# A minibinder against the phosphatase KdsC

The starting design is a 68-residue minibinder that has no reliably predicted way of sitting on its target, the bacterial 3-deoxy-D-manno-octulosonate 8-phosphate phosphatase KdsC. All structures and binding outcomes here come from prediction, and none is measured.

Target sequence: MPTDKMADIQLLLLDVDGVLTDGSVIYADTGAEIKTFNVRDGLGLRLLMKAGVQVGIITGRQSRALDMRCRDLGIDLVFQGVKDKLRVFNTILAKTKISAGLTAFMGDDLPDLSVYNAVGLFLTVSDAPFDLLSRAHGITTAGGGHGAVREVCEEILKAKGLWEKTVQGFLT

Starting binder sequence: NKDEIEFTLGNRVFKGPLPKDAHEAFRVVMDEYLKYLDDEGIEDDKEQYKLAEEAFKIYEKVKEKIKQ

The predicted pose of the binder on its target:
């Protein structure tokens, strides 16, 4: 993980499938689509946002499960059904006034590479395809849906010098 | 009209049901913004940024109407 860039991050943008999830697509006979989210990612994201880092979602799919998850976590910058991730990336930067150099994007597959040349820090998961693993500025040890996002949240907070203080807050 | 919203983004007027909360309002307005860019073939970064700012202002007005 590139510690110097991690310390400067003010905005973390996430893909969903293969990042917040393990990439499984589960269909019920009712037509419902099921997503499995990792609870440790949830706490990591809450702690990151409490520290002043904004979080956003850019995903090509649409799901009610994602809507429910984002409401639970207090993530308001959510773009679903996205055909052009770079366009949405630029929209978010315009709204937040946070530069690309202070932004991290976490992706897991070829469509995410559309953001690679624009974002300051491109991160991927350990189970991503070779074309992402060979290009990414940082790679998690955890796989998508298995704590990869939590790992990034911890690395950002550690790089900012905030992680130990955060842990002490729980020890009371 | 209490159960509906109407807004103008660029040169296009959009009408639809009033979103139930701020989360839905954001999705409705931003979906229309992205659709507008696609339909009009807008690729210029400065033009996209200007329209994005316009869309976020619309979102704030829709949120305010929900409170009424």
């Amino acid at each position: 993980m590139p510690t110097d860039k991690m310390a400067d991050i003010q905005l973390l943008l996430l893909d969903v499938d293969g990042v917040l999830t393990d990439g499984s697509v589960i269909y019920a006979d009712t037509g419902a689509e099921i997503k499995t989210f990792n609870v440790r990612d949830g706490l990591g994201l809450r702690l990151l946002m409490k520290a002043g880092v904004q979080v956003g979602i850019i995903t090509g799919r649409q799901s009610r499960a994602l809507d429910m998850r984002c409401r639970d976590l207090g993530i308001d910058l959510v773009f679903q059904g996205v055909k052009d991730k770079l366009r949405v990336f630029n929209t978010i930067l315009a709204k937040t006034k946070i530069s690309a150099g202070l932004t991290a994007f976490m992706g897991d597959d070829l469509p995410d590479l559309s953001v690679y040349n624009a974002v300051g820090l491109f991160l991927t998961v350990s189970d991503a395809p070779f074309d992402l693993l060979s290009r990414a500025h940082g790679i998690t040890t955890a796989g998508g849906g298995h704590g990869a996002v939590r790992e990034v949240c911890e690395e950002i907070l550690k790089a900012k010098g905030l992680w130990e203080k955060t842990v002490q807050g729980f020890l009371t | 009209n209490k159960d509906e919203i109407e807004f103008t983004l660029g040169n296009r007027v959009f009408k639809g049901p009033l979103p139930k909360d701020a989360h839905e309002a954001f999705r409705v307005v931003m979906d229309e913004y992205l659709k507008y860019l696609d339909d009009e073939g807008i690729e210029d970064d400065k033009e996209q940024y200007k329209l994005a700012e316009e869309a976020f202002k619309i979102y704030e007005k829709v949120k305010e109407k929900i409170k009424q």

Every mutation is in the binder. Each mutant is built on the running best and compared with it, and its mutations are carried forward only if it does better.

## Positions along the two binder helices

The Arg27Leu mutant's predicted interaction loses strength against the starting design. A charged side chain on helix 1 becomes hydrophobic, but neither version has a dependable pose, so contacts cannot explain the loss.

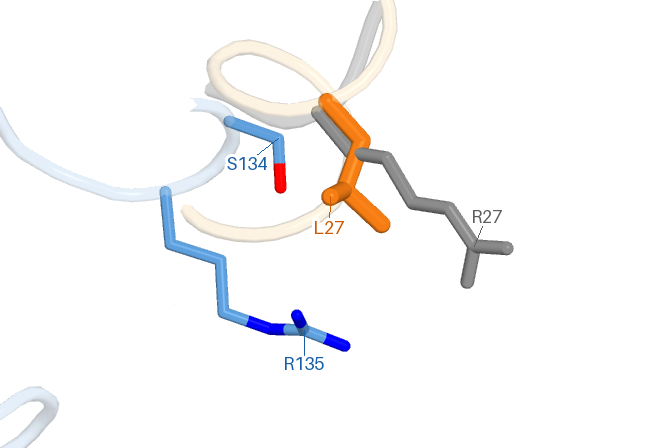
Arg27Leu near target Ser134 and Arg135, with the old binder laid onto the new pose, the old side chain in gray, the new one in orange and target residues in blue. These views use one predicted model apiece and draw its polar contacts as dashes; the description keeps to bonds found in a majority of the models.

Checked in silico, Leu34Tyr looks like a downgrade. It puts a larger, partly polar ring on helix 1. The binder's placement remains uncertain, leaving the cause open, and Leu34 stays.

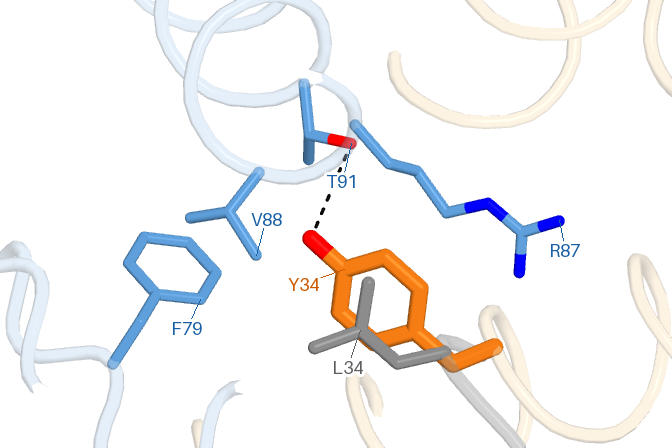
Leu34Tyr with target Phe79, Arg87, Val88 and Thr91.

Judged against the running best, the Tyr49Glu mutant's predicted hold on the target is firmer. The binder now takes a defined pose, in which Glu49 on helix 2 only grazes target Ala94. So light a contact does not explain the gain. Tyr49Glu is carried forward.

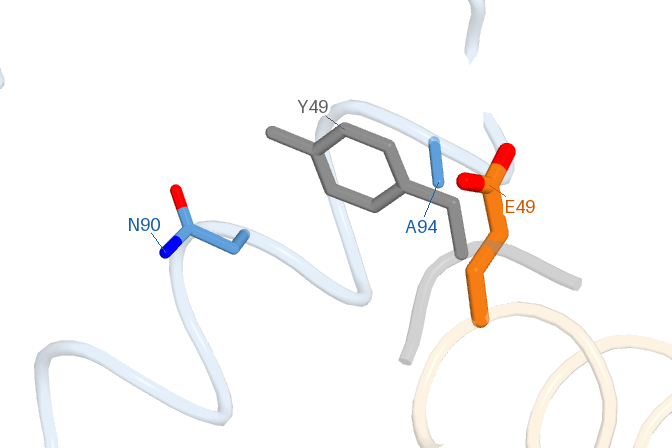
Tyr49Glu with target Asn90 and Ala94.

## Facing the target's helices and strand

What Arg27Tyr + Asp38Ser does to predicted binding is weaken it greatly. In the running best, binder Arg27 forms a salt bridge with target Asp67, and binder Asp38 forms one with target Arg87. Neutral side chains cannot keep these charge pairs, and the mutant has no settled pose. Lost electrostatic anchoring of helix 1 is a plausible cause, though neither mutation can be singled out.

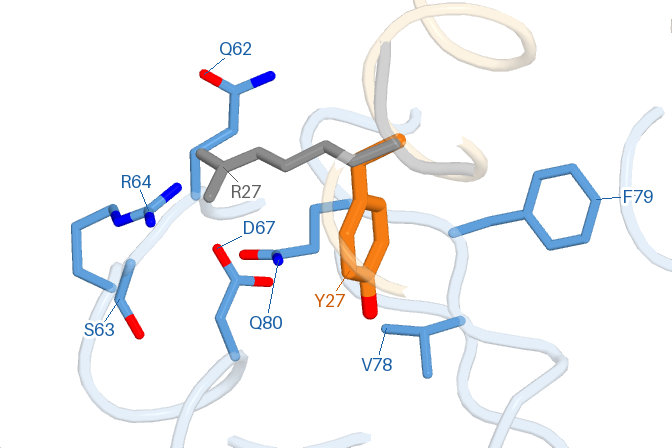
Arg27Tyr, laid onto the earlier pose, with target Gln62, Arg64, Asp67, Val78 and Gln80.

The computed consequence of Tyr33Thr + Phe56Met is much weaker binding. Binder Tyr33 lies against target Thr91 and hydrogen bonds to it, while binder Phe56 rests on target Thr91 and Lys95. With both rings gone, the pose becomes uncertain. Threonine may be too short to reach, and flexible methionine may cover this helix less well than a flat ring.

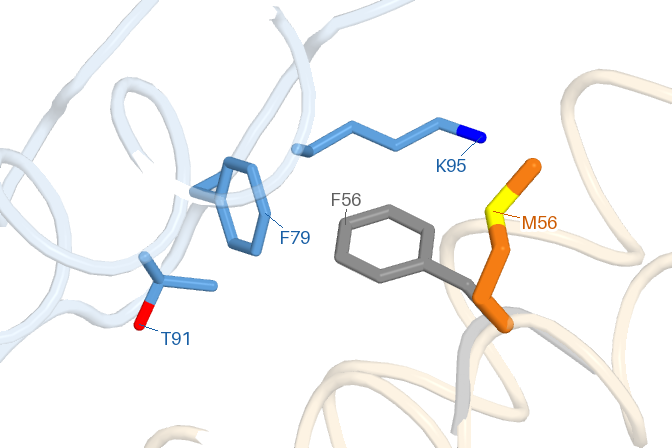
Phe56Met, laid onto the earlier pose, with target Phe79, Thr91 and Lys95.

For Leu37Ala, the predicted binding verdict is favorable. Binder Leu37 leans on target Arg87, and alanine keeps that contact while adding a backbone hydrogen bond to the same residue. The smaller side chain probably lets the arginine approach the binder's main chain. Leu37Ala joins Tyr49Glu in the running best.

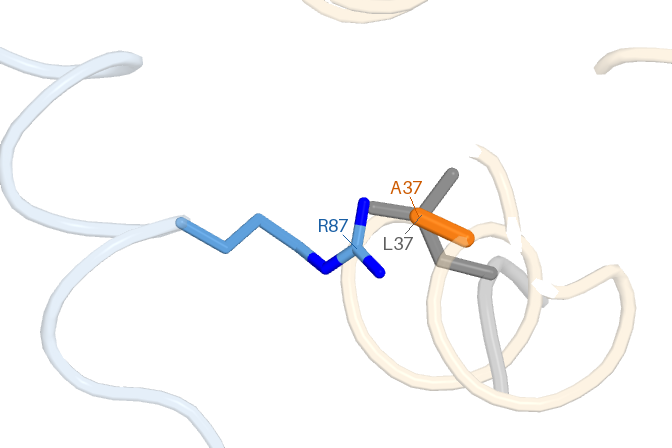
Leu37Ala with target Arg87.

The modelled interaction of the Phe26Tyr + Leu34Asp mutant loses a great deal of strength. Before the change, binder Phe26 sits against target Leu77, Val78 and Phe79, and binder Leu34 against target Arg87 and Val88. Afterwards no clear pose emerges. Both a hydroxyl and a carboxylate are costly to bury on a largely hydrophobic surface, so either could be responsible.

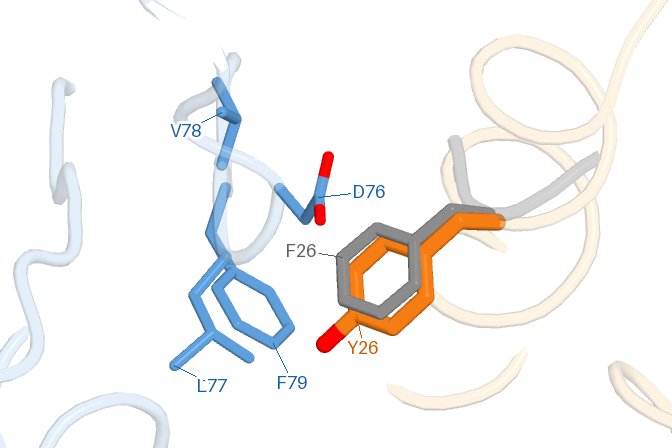
Phe26Tyr, laid onto the earlier pose, with target Asp76, Leu77, Val78 and Phe79.

In silico, Leu34Val looks like an upgrade. The side chain leaves target Arg87 and Val88 for Val82, in a target loop. Elsewhere, binder Asp38 gains contact with target Lys83, and binder Gln48 loses its hydrogen bond to target Arg87. A shorter, still hydrophobic residue may let this end of helix 1 settle toward the loop. Val34 is carried forward.

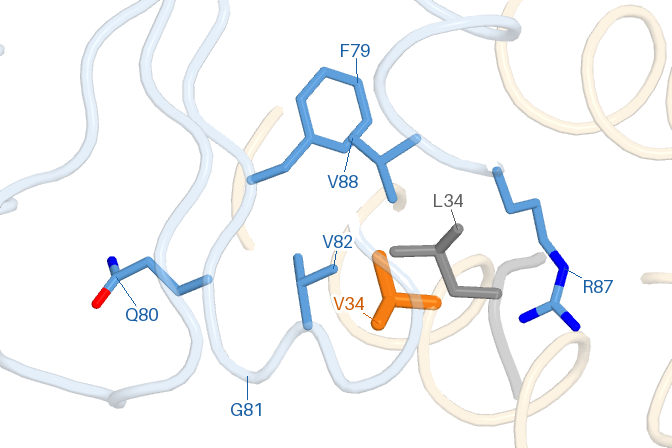
Leu34Val with target Phe79, Val82, Arg87 and Val88.

## The start of helix 1, by target Asp67 and Arg71

Against the running best, the His23Glu mutant's predicted hold is far looser. Binder His23 hydrogen bonds to both the side chain and the backbone of target Asp67, and lies against target Cys70 and Arg71. The mutant adopts a different pose, in which Glu23 merely brushes target Leu102. Glutamate cannot normally donate a hydrogen bond and would repel Asp67, which likely drives the move.

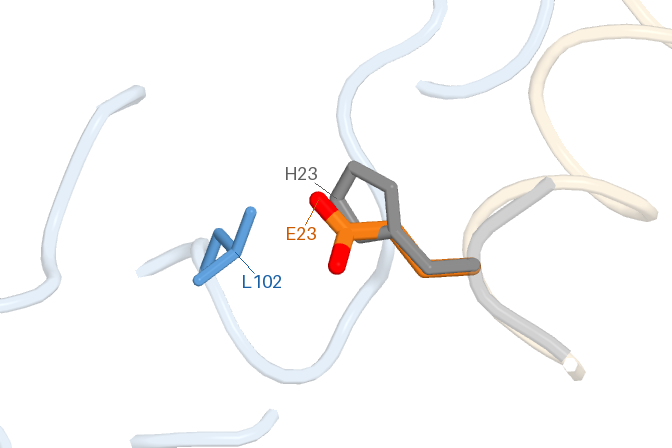
His23Glu with target Leu102, the old binder laid onto the new pose.

Arg27Glu + Met30Tyr is expected to weaken binding sharply. Binder Arg27 pairs with target Asp67, despite lying near the like charge of target Arg64, and binder Met30 rests on target Phe79. The mutant cannot be placed reliably. Repulsion between Glu27 and Asp67 could be the cause, as could a rigid tyrosine crowding the strand where methionine can bend to fit.

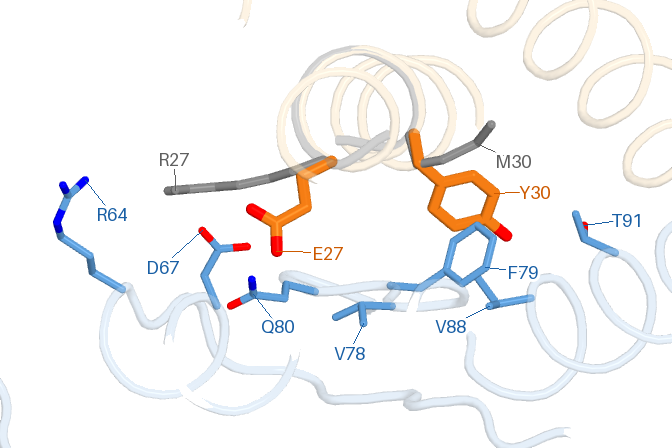
Arg27Glu + Met30Tyr, laid onto the earlier pose, with target Arg64, Asp67, Phe79, Val88 and Thr91.

The predicted consequence of Glu24Lys is greatly weakened binding. Binder Glu24 makes only glancing contact with target Arg71, yet the lysine mutant has no dependable pose. Direct contact hardly accounts for this. A positive charge near target Arg71 and Arg64 may be unfavorable even at a distance.

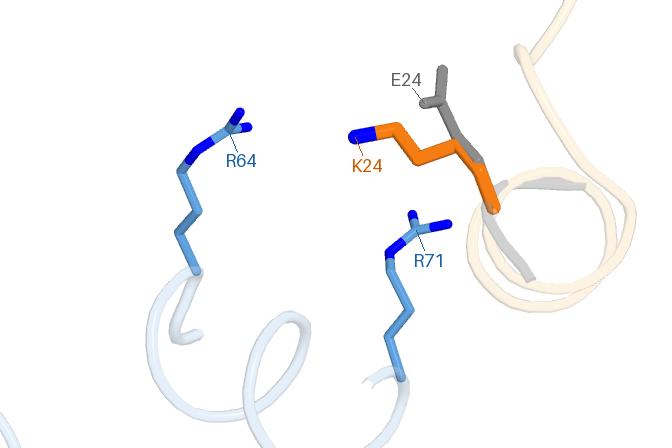
Glu24Lys, laid onto the earlier pose, with target Arg64 and Arg71.

For His23Tyr + Val34Leu, the computed binding verdict is favorable. Binder Tyr23 gives up the hydrogen bond to the backbone of target Asp67 but keeps one to its side chain, and its ring now covers target Asp67 and Val78 as well as Cys70 and Arg71. The restored Leu34 meets target Phe79 instead of Val82. Binder Arg27 also gains a hydrogen bond to target Gln62 and contact with target Val78 and Gln80. Tyrosine seems to suit the site as a donor with a broader ring, although its share of the gain is not isolated. Both mutations are kept.

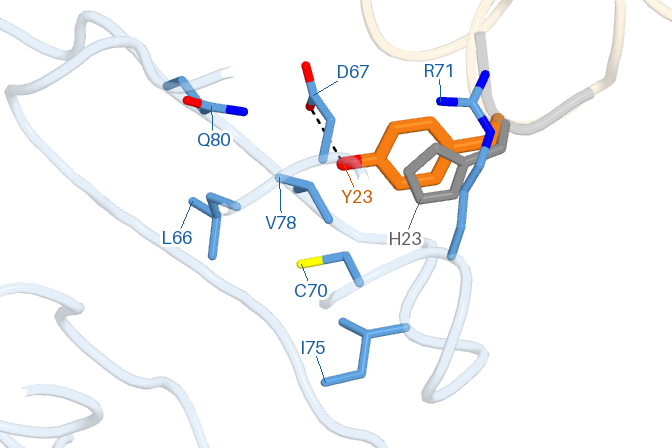
His23Tyr with target Asp67, Cys70, Arg71, Val78 and their neighbors.

## Charged residues in and around helix 1

The Asp38Glu mutant's predicted interaction loses much of its strength against the running best. Binder Asp38 sits against target Lys83 and forms a salt bridge with target Arg87. Glutamate has the same charge and just one more methylene, yet the pose becomes uncertain. This suggests that reach and geometry matter here beyond charge alone.

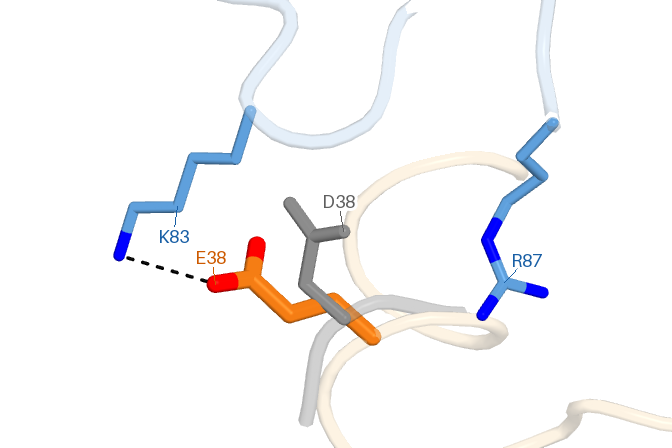
Asp38Glu with target Lys83 and Arg87.

Checked computationally, Asp21Gly looks like a large downgrade. Asp21, in the binder loop before helix 1, forms a salt bridge with target Arg71, and the mutant finds no settled placement. Glycine removes the charge and may also loosen the loop that leads into the helix.

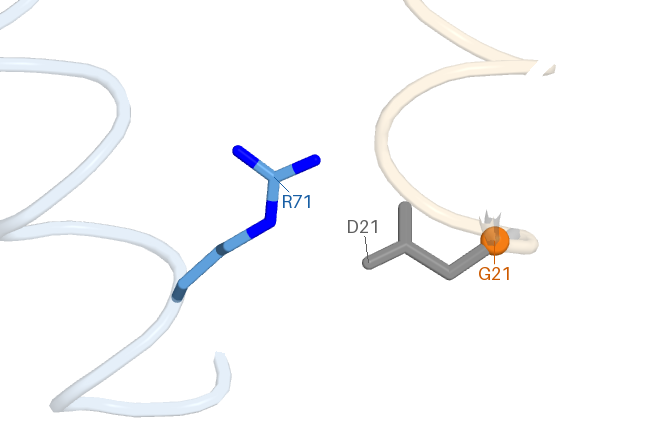
Asp21Gly, laid onto the earlier pose, with target Arg71.

Judged against the running best, the Lys20Met + Arg27Ala mutant's predicted hold is about the same. Binder Lys20 lies near the like charge of target Arg71, and binder Arg27 engages target Gln62, Asp67, Val78 and Gln80. Neither replacement keeps a consistent contact. Elsewhere, binder Leu34 meets target Val88, binder Gln48 and the Ala37 backbone hydrogen bond to target Arg87, and binder Asp38 leaves target Lys83. Relieved repulsion and these new contacts may offset the loss of Arg27, which is evidently dispensable in this setting. The running best is unchanged.

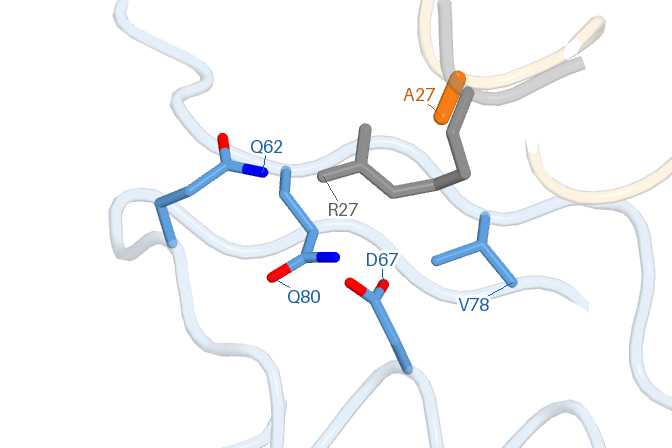
Arg27Ala with target Gln62, Asp67, Val78 and Gln80.

## Helix 2, by target Arg87 and Asn90

What Gln48Tyr + Glu49Tyr does to modelled binding is strengthen it. Binder Gln48 only skims target Arg87, and Glu49 has no lasting target contact. Both tyrosines lie against Arg87, and Tyr49 also touches target Asn90 and hydrogen bonds to it. Arg87 gains a salt bridge with binder Asp45 and a hydrogen bond to the backbone of binder Glu43, while binder Glu24 now pairs with target Arg71. In exchange, binder Tyr33 lets go of target Thr91, and binder Ala37 no longer rests on Arg87.

Aromatic rings are good partners for arginine's flat, charged head, and they may help enclose it here. Since removing Tyr49 is an improvement in the starting design, its value probably depends on the surrounding residues. Both mutations are kept, and neither can take the credit alone.

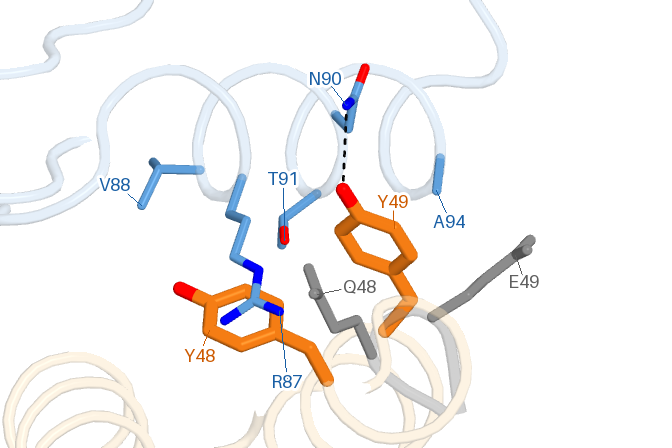
Gln48Tyr + Glu49Tyr with target Arg87, Val88, Asn90, Thr91 and Ala94.

## The whole interface

The Gln48Tyr + Glu49Tyr mutant is the overall best, with a confidently modelled interface and far better predicted binding than the start. Positions 34 and 49 have returned to their original residues, so the net change is His23Tyr + Leu37Ala + Gln48Tyr.

Final binder sequence: NKDEIEFTLGNRVFKGPLPKDAYEAFRVVMDEYLKYADDEGIEDDKEYYKLAEEAFKIYEKVKEKIKQ

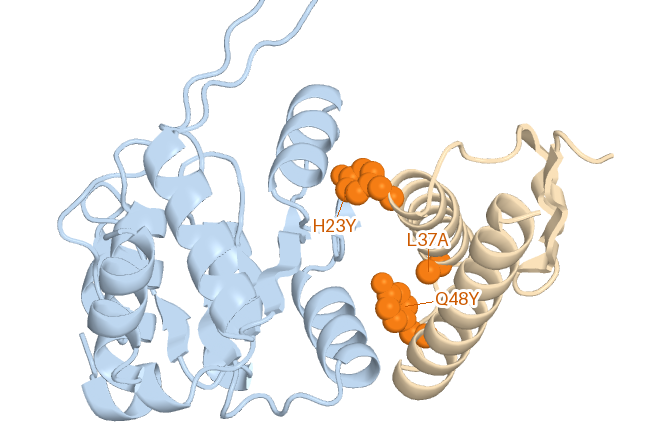
The final complex, with the target in pale blue, the binder in pale orange and the side chains that differ from the start as orange spheres.

Around target Asp67 and Arg71, the predictions favor a ring that can donate a hydrogen bond at binder position 23, with acidic residues at 21 and 24. Along target Leu77 to Phe79, they favor hydrophobic cover from binder Phe26 and Met30, with a modest aliphatic residue, valine or leucine, nearby at 34. Binder Arg27 fits well, though alanine is tolerated alongside Lys20Met.

Around target Arg87, they favor a small residue at binder position 37, the short acid aspartate at 38 beside target Lys83, and tyrosines together at 48 and 49. Binder Asp45 and the backbone of Ile42 and Glu43 complete that site, while binder Ala52 and Phe56 cover target Thr91, with Phe56 reaching target Lys95.

The predictions argue against an acid at 23, a positive charge at 24, glycine at 21 and a longer acid at 38. With less certainty, because the evidence comes from paired mutations or uncertain poses, they also disfavor leucine, tyrosine or glutamate at 27, tyrosine at 26, 30 or 34, aspartate at 34, serine at 38, and removing the rings at 33 and 56 together.